Substitutions in a minibinder against a Streptomyces EF-hand protein

The target is an EF-hand domain-containing protein from Streptomyces.

Target sequence: MSQTFLERKIARCFDLLDRNSDGDLSRDDCVALARAAADASGFAAESADARRVHDAYIRLWEVLLAPMDSDGNGRISRDEYVTAVTGLSADPDGYADSLGVAVDAFVEAGDADRDGRLSQPEFWALYRATFPSLGREEIVDAFRHLDRNGDGHLTRQELSQSIREYLLSEDVNAPGNWFLGRVDI

Starting binder sequence: PTLAERLIKEQEEAVEEALKGANDYQKKFLKDLLKLHKGKSKRAAEVGLTEEAADKIFDETKEGIEVIMSQ

Backbone model:
Amino acid sequence: MSQTFLERKIARCFDLLDRNSDGDLSRDDCVALARAAADASGFAAESADARRVHDAYIRLWEVLLAPMDSDGNGRISRDEYVTAVTGLSADPDGYADSLGVAVDAFVEAGDADRDGRLSQPEFWALYRATFPSLGREEIVDAFRHLDRNGDGHLTRQELSQSIREYLLSEDVNAPGNWFLGRVDI
Amino acid sequence: PTLAERLIKEQEEAVEEALKGANDYQKKFLKDLLKLHKGKSKRAAEVGLTEEAADKIFDETKEGIEVIMSQ
């Protein structure tokens, strides 16, 4: 019983988001991610910017993640996550539009100067806060590959394309495969 | 000088030193990093900057420089 390339990418995403390695994701985890990301971007607690980040992460939970909780216990297991996200690739028009809330959360959290793009230092701060188990070289390599035109910034569109490639595509050659650093095979 | 002014000066000095050895790609990122981290220092000052918080912010600045210079 072997996992596909796509299933391995999805499982890796879950494992990186599960910062305390307790085997599931909850709404409280999304709140914690929002706070960590806002702090990394320098948004003061209780500020309008921090509230905007918080609200974007709650939309991520409500729109994309909470529906994956098949037993209604308020927690999404690794298997529920992999099954649900894999199912998005079979019906890309269904949940594919919902991945926009994940892109919005990253942009709201990381775009400190509100120009609609992430500079390398904004990306670094966001990734260190969101994925603390990623190594420095993995984050550097991710940015380099995702910055497709080499201009030193990631647009919302490039980020959206990369997230879709990582979570929805079996294409071993897609640049978005670098979204969470190097993926084996 | 205030704590925030000292922090910003340290950030500026660290980036200026890194710029001496930077290629064109790294220079772009170093300028973006300085802008971001000066902004963080100014926002922290607005809510009451402590020595501990200033040390943390500067550690983050140094880490960001190290990452850029490895590229």

Every structure and binding effect described here is a computer prediction, not a measurement.

Does a binder with Asp32 to Leu, Leu33 to Val and Arg43 to Ala, all in helix 2, gain or lose affinity? It is predicted to lose a great deal. In the starting design, Asp32 rests against target Ser119 and Pro121, Leu33 also meets Pro121, and Arg43 hydrogen-bonds to the backbone of target Ser41 and Gly42. Alanine cannot make those bonds, but the variant has no reliable pose and no single substitution can be blamed. The starting design remains the parent, the best design so far, on which the next trial is built.

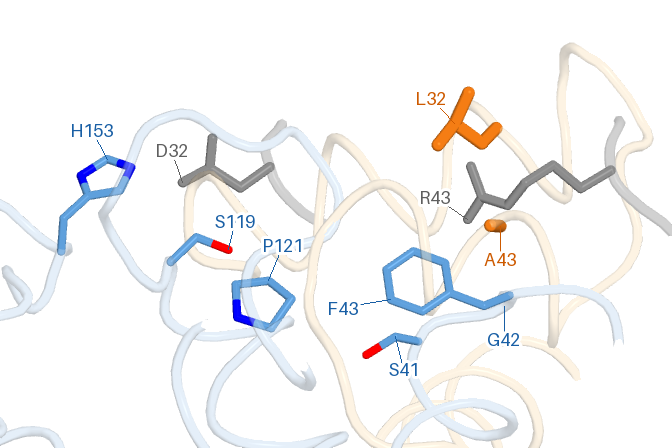
Arg43 to Ala and Asp32 to Leu are overlaid on the parent's pose near target Ser41, Gly42 and Pro121, with old side chains gray, new ones orange and target residues blue. The close-ups each come from a single predicted structure, whose polar contacts are dashed; the text goes by what most predictions agree on, which may be fewer bonds.

Is combining Leu33 to Ile, Lys35 to Glu and Arg43 to Glu in helix 2 likely to harm binding? Yes, the predicted harm is severe, and the parent stays. The variant cannot be placed with confidence. Lys35 normally forms a salt bridge with target Asp113, which glutamate might repel, and glutamate at 43 cannot donate hydrogen bonds as arginine does.

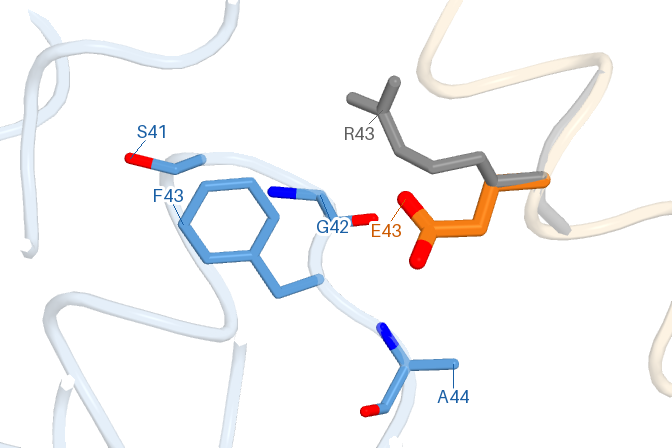
Arg43 to Glu is overlaid on the parent's pose beside target Ser41 through Ala44.

Are Leu33 to Phe in helix 2 and Glu63 to Lys and Val67 to Asn in helix 3 deleterious together? Yes, the model finds them highly deleterious, again with no trustworthy pose. The parent's Glu63 and Val67 lie against target Trp124, and Glu63 pairs with target Arg128 and Arg136. Lysine would face like charges, and polar asparagine may suit the tryptophan poorly.

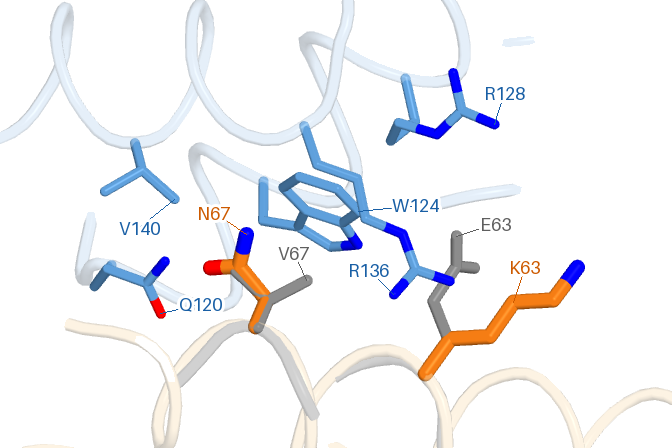
Val67 to Asn and Glu63 to Lys are overlaid on the parent's pose near target Trp124, Arg128 and Arg136.

Is Asp32 to Met alone harmful or helpful? Very harmful, according to the prediction. The binder shifts, and residue 32 leaves target Ser119 and Pro121 to graze a patch around target Val63 and Ser98. Binder Phe29 also loses target Phe143. Since the leucine variant fares badly too, this position may need a short, polar side chain.

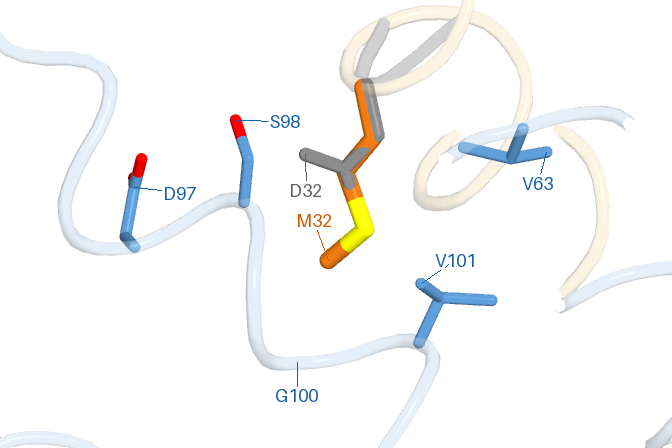
Asp32 to Met appears near target Val63, Asp97, Ser98 and Val101, with the old binder overlaid on the new pose.

Does the variant with Lys40 to Phe in helix 2 and Glu63 to Asp gain or lose affinity? It loses predicted affinity. Phe40 touches target Ser41 as well as Gly42, while the shorter Asp63 keeps the salt bridge to target Arg128, leaves Trp124 and holds Arg136 through a backbone hydrogen bond. Binder Tyr25 gains hydrogen bonds to target Gln120 and Arg144, but Phe29 loses target Phe143. Either substitution could be responsible.

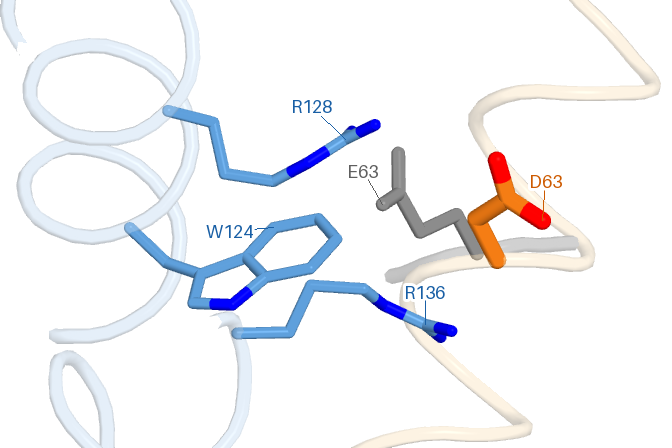
Glu63 to Asp is shown with target Trp124, Arg128 and Arg136.

Are Lys28 to Thr and Lys40 to Gln in helix 2, with Gln71 to Glu at the binder's tail, likely to be harmful? Yes, a large loss is expected. Thr28 gives up a hydrogen bond to the backbone of target Asp151, while Gln40 makes one to that of target Ala40. Glu71 forms a salt bridge with target Arg144 but sits near target Asp141, whose like charge may offset the benefit. Binder Tyr25 gains contacts, and Phe29 trades target Phe143 for Pro121.

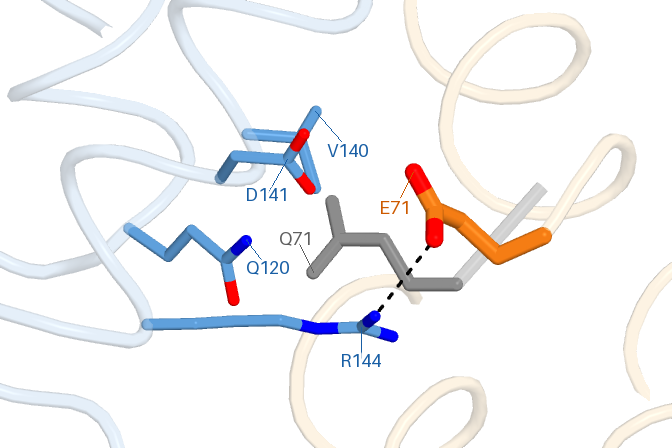
Gln71 to Glu is shown with target Val140, Asp141 and Arg144.

Is Lys28 to Met deleterious to binding? No, it is predicted to be about neutral, and the parent is unchanged. Methionine replaces the hydrogen bond to target Asp151 with close contact along target Asp151 and Gly152, apparently an even exchange.

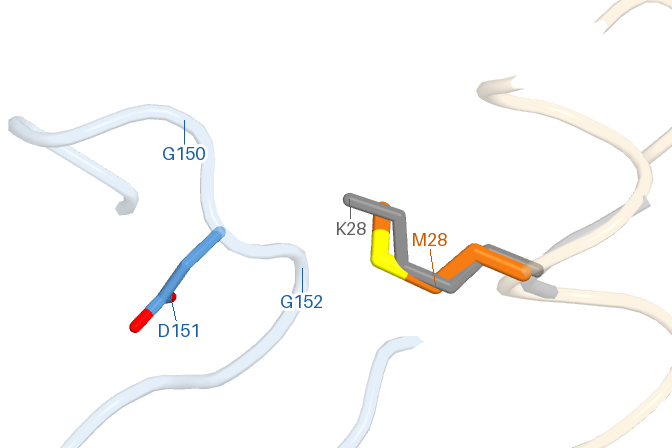
Lys28 to Met is shown beside target Gly150, Asp151 and Gly152.

Is Phe29 to Asn in helix 2 harmful or helpful? Harmful, the model suggests. The ring spans target Gln120, Phe143 and Gly152, whereas asparagine reaches only Gln120. A polar amide probably offers too little nonpolar surface here.

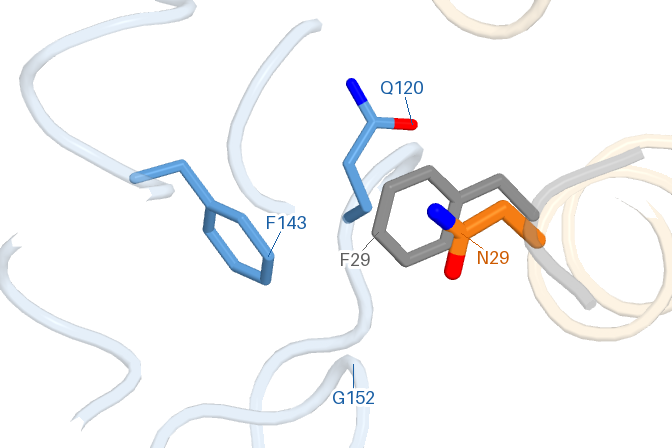
Phe29 to Asn is shown with target Gln120, Phe143 and Gly152.

Does affinity rise or fall with Lys35 to Pro, Leu36 to Ala and Arg43 to Asn in helix 2? It is predicted to fall. Pro35 loses the salt bridge to target Asp113 and may strain the helix. Ala36 no longer reaches target Pro121 and Glu122, and Asn43 bonds to the backbone of target Gly42 but not Ser41. Binder Tyr25 gains hydrogen bonds, evidently without making up the difference.

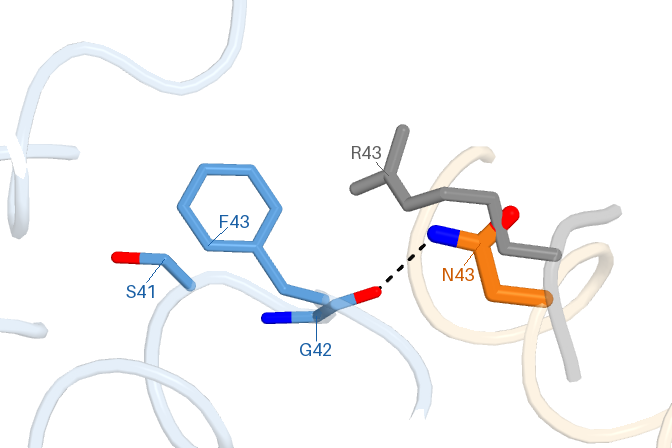
Arg43 to Asn is shown with target Ser41, Gly42 and Phe43.

Is Leu36 to Phe likely to harm binding? No, it is predicted to be beneficial, and this variant becomes the parent. Leucine touches only target Pro121 and Glu122, while phenylalanine also reaches Ser41, Ala112 and Ala125. The larger ring seems to fill a hollow where separate stretches of the target chain meet.

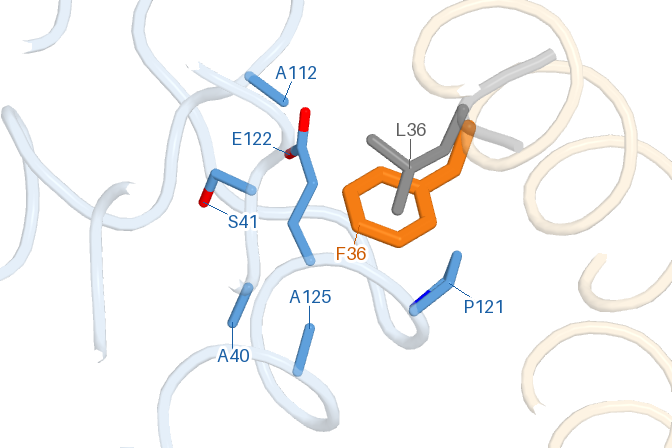
Leu36 to Phe is shown among target Ser41, Ala112, Pro121, Glu122 and Ala125.

Is Phe29 to Trp with Glu63 to Ile deleterious? Yes, computed binding weakens, and neither is kept. Despite its size, Trp29 contacts only target Gln120, losing Phe143 and Gly152, so it may fit poorly. Ile63 forfeits the salt bridges and only brushes target Trp124 and Arg128. The trial does not separate these effects.

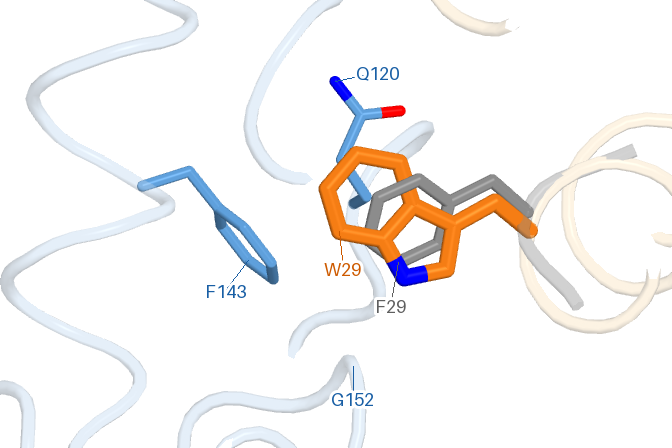
Phe29 to Trp is shown with target Gln120, Phe143 and Gly152.

Is Lys28 to Met, together with Gly64 to Met in helix 3, harmful or helpful? Helpful, by prediction, and both enter the parent. Met28 exchanges a backbone hydrogen bond, here to target Gly150, for contact with Asp151 and Gly152. Met64 reaches target Trp124 and Ala125, where glycine has no steady contact, and binder Tyr25 gains a hydrogen bond to target Gln120. Because Met28 alone is neutral in an earlier parent, the added nonpolar surface at 64 is the likelier cause.

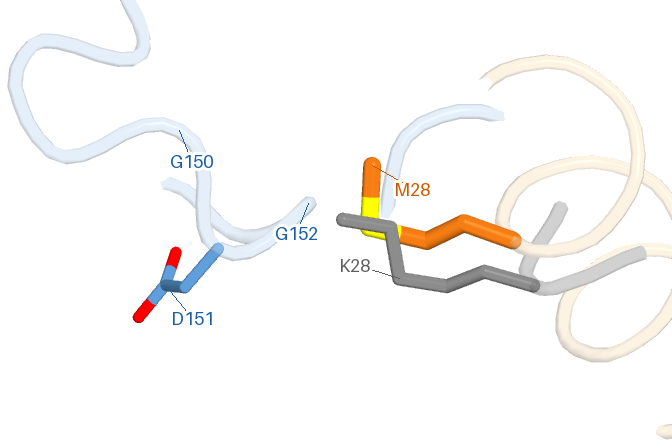
Lys28 to Met is shown along target Gly150, Asp151 and Gly152.

Does the Lys40 to Arg variant gain or lose affinity? It loses affinity in the model. Lysine hydrogen-bonds to the backbone of target Ala40 and lies against Gly42, while arginine only skims that stretch. Binder Tyr25 loses target Gln120 and Arg144, and Phe29 changes partners. With the charge unchanged, side-chain shape is the probable issue.

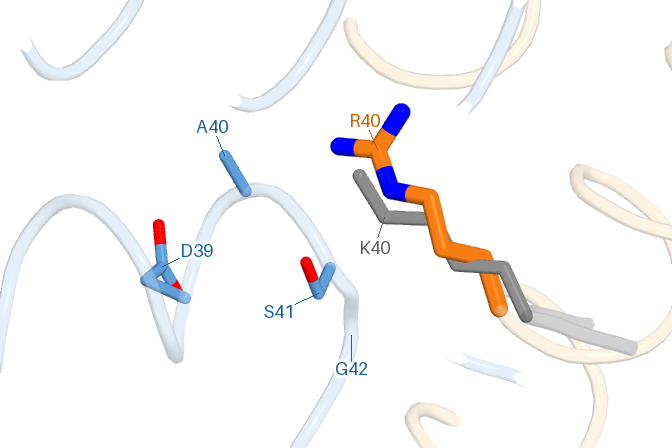
Lys40 to Arg is shown with target Ala40, Ser41 and Gly42.

Is Lys35 to Gln, with Glu63 to Thr and Glu66 to Asp in helix 3, likely to be harmful? No, predicted binding is about the same, and the parent stays. Gln35 holds target Asp113 by a hydrogen bond in place of a salt bridge. Helix 3 loses its salt bridges to target Arg128 and Arg136, while binder Asp32 gains a hydrogen bond to target His153. The bridges may contribute little, or other changes may compensate.

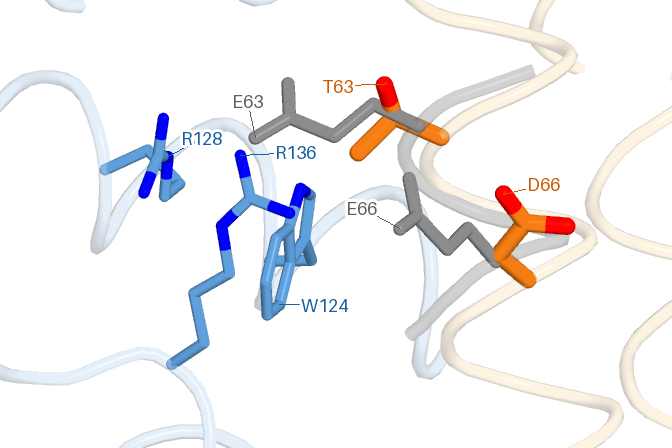
Glu63 to Thr and Glu66 to Asp are shown with target Trp124, Arg128 and Arg136.

Are Lys56 to Tyr and Ile68 to Leu in helix 3 deleterious? Yes, strongly so in the prediction. Position 56 has no steady target contact before or after, position 68 loses a faint touch on target Val140, and binder Leu33 comes away from target Pro121. These small changes do not readily explain so large a loss.

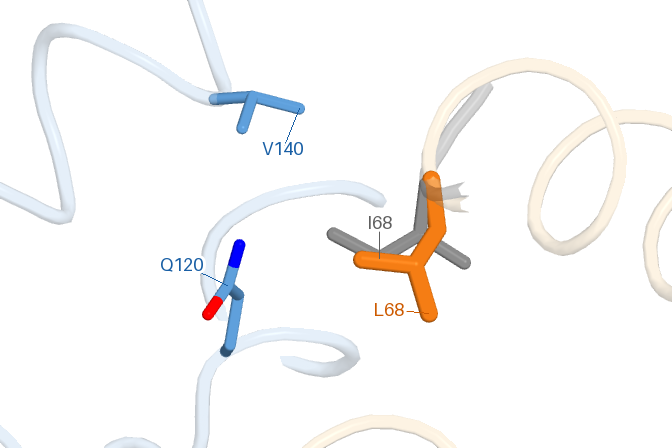
Ile68 to Leu is shown with target Gln120 and Val140.

Is Phe29 to Val, with Glu51 to Gln and Ile57 to Leu in helix 3, harmful or helpful? Helpful, the model indicates, and all three join the parent. Val29 keeps the contacts that phenylalanine makes in this parent, with target Gln120 and Pro121, while positions 51 and 57 still have no steady contact. Binder Asp32 and Gln71 gain hydrogen bonds to target His153 and Gln120, respectively, and Lys40 meets target Ser41. The binder may settle more closely, but no single substitution can take the credit.

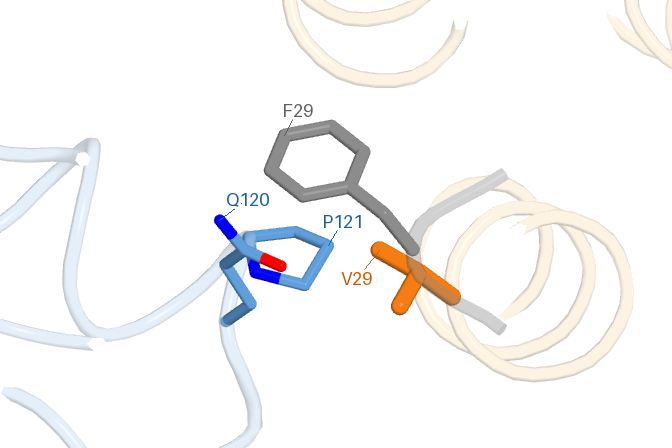
Phe29 to Val is shown with target Gln120 and Pro121.

Does the variant with Phe36 to Asn and Met64 to Phe gain or lose affinity? It is expected to lose affinity, and it is dropped. Asn36 retains only target Pro121 from the ring's broad contact patch, while Phe64 adds target Gln120 to Pro121 and Trp124. Binder Val29, Asp32 and Lys35 also lose contacts. Emptying the hollow at 36 is a plausible cause, though it is not isolated.

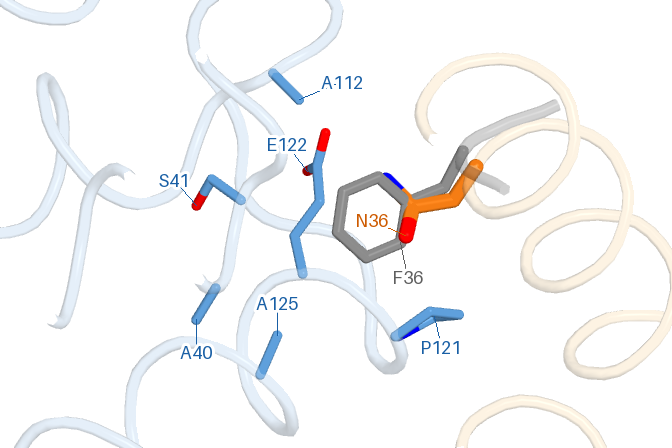
Phe36 to Asn is shown among target Ser41, Ala112, Pro121, Glu122 and Ala125.

Is Leu33 to Pro likely to harm binding? Yes, the predicted harm is severe, with no dependable pose, and the parent stays. Proline removes the leucine that rests on target Pro121 and, lacking a backbone NH, probably distorts helix 2 in the middle of the interface.

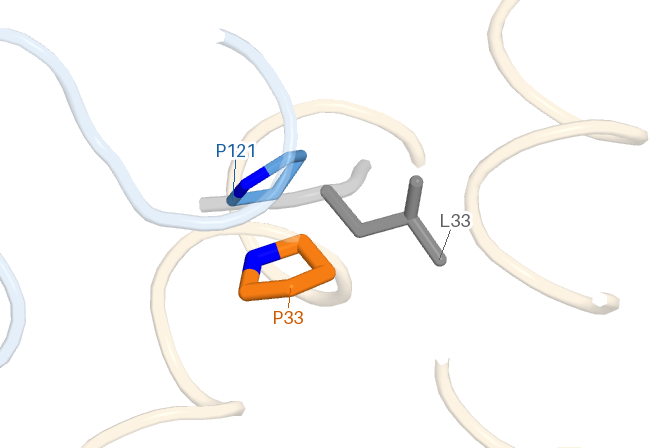
Leu33 to Pro is overlaid on the parent's pose beside target Pro121.

The best design overall carries Lys28 to Met, Phe29 to Val, Leu36 to Phe, Glu51 to Gln, Ile57 to Leu and Gly64 to Met, and is predicted to bind far better than the start.

Final binder sequence: PTLAERLIKEQEEAVEEALKGANDYQKMVLKDLLKFHKGKSKRAAEVGLTQEAADKLFDETKEMIEVIMSQ

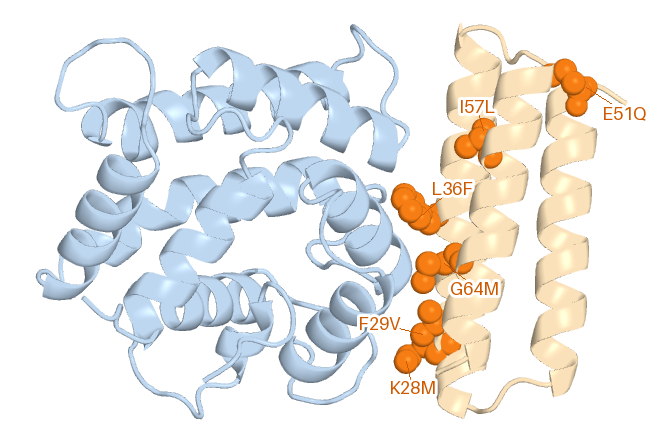
The whole final complex shows the target in pale blue and the binder in pale orange, with side chains that differ from the start as orange spheres.

The predictions favor a binder that covers target Pro121 and Trp124 with nonpolar side chains. The clearest preference is phenylalanine at binder position 36, supported by leucine at 33, methionine at 64 and valine at 67. Position 29 accommodates valine or phenylalanine, while variants with asparagine or tryptophan there fare worse, and position 28 accepts lysine or methionine.

Around this core, the predictions favor keeping binder Asp32 near target Ser119 and His153, Lys40 and Arg43 along the target backbone from Ala40 to Gly42, and a hydrogen-bond donor at 35 facing target Asp113. The salt bridges from binder Glu63 and Glu66 appear more negotiable. The predictions argue against proline in helix 2, small or polar residues at 36, hydrophobic residues at 32, and even the conservative change to arginine at 40. Every variant that replaces Leu33 loses a reliable pose, so that leucine is best left in place.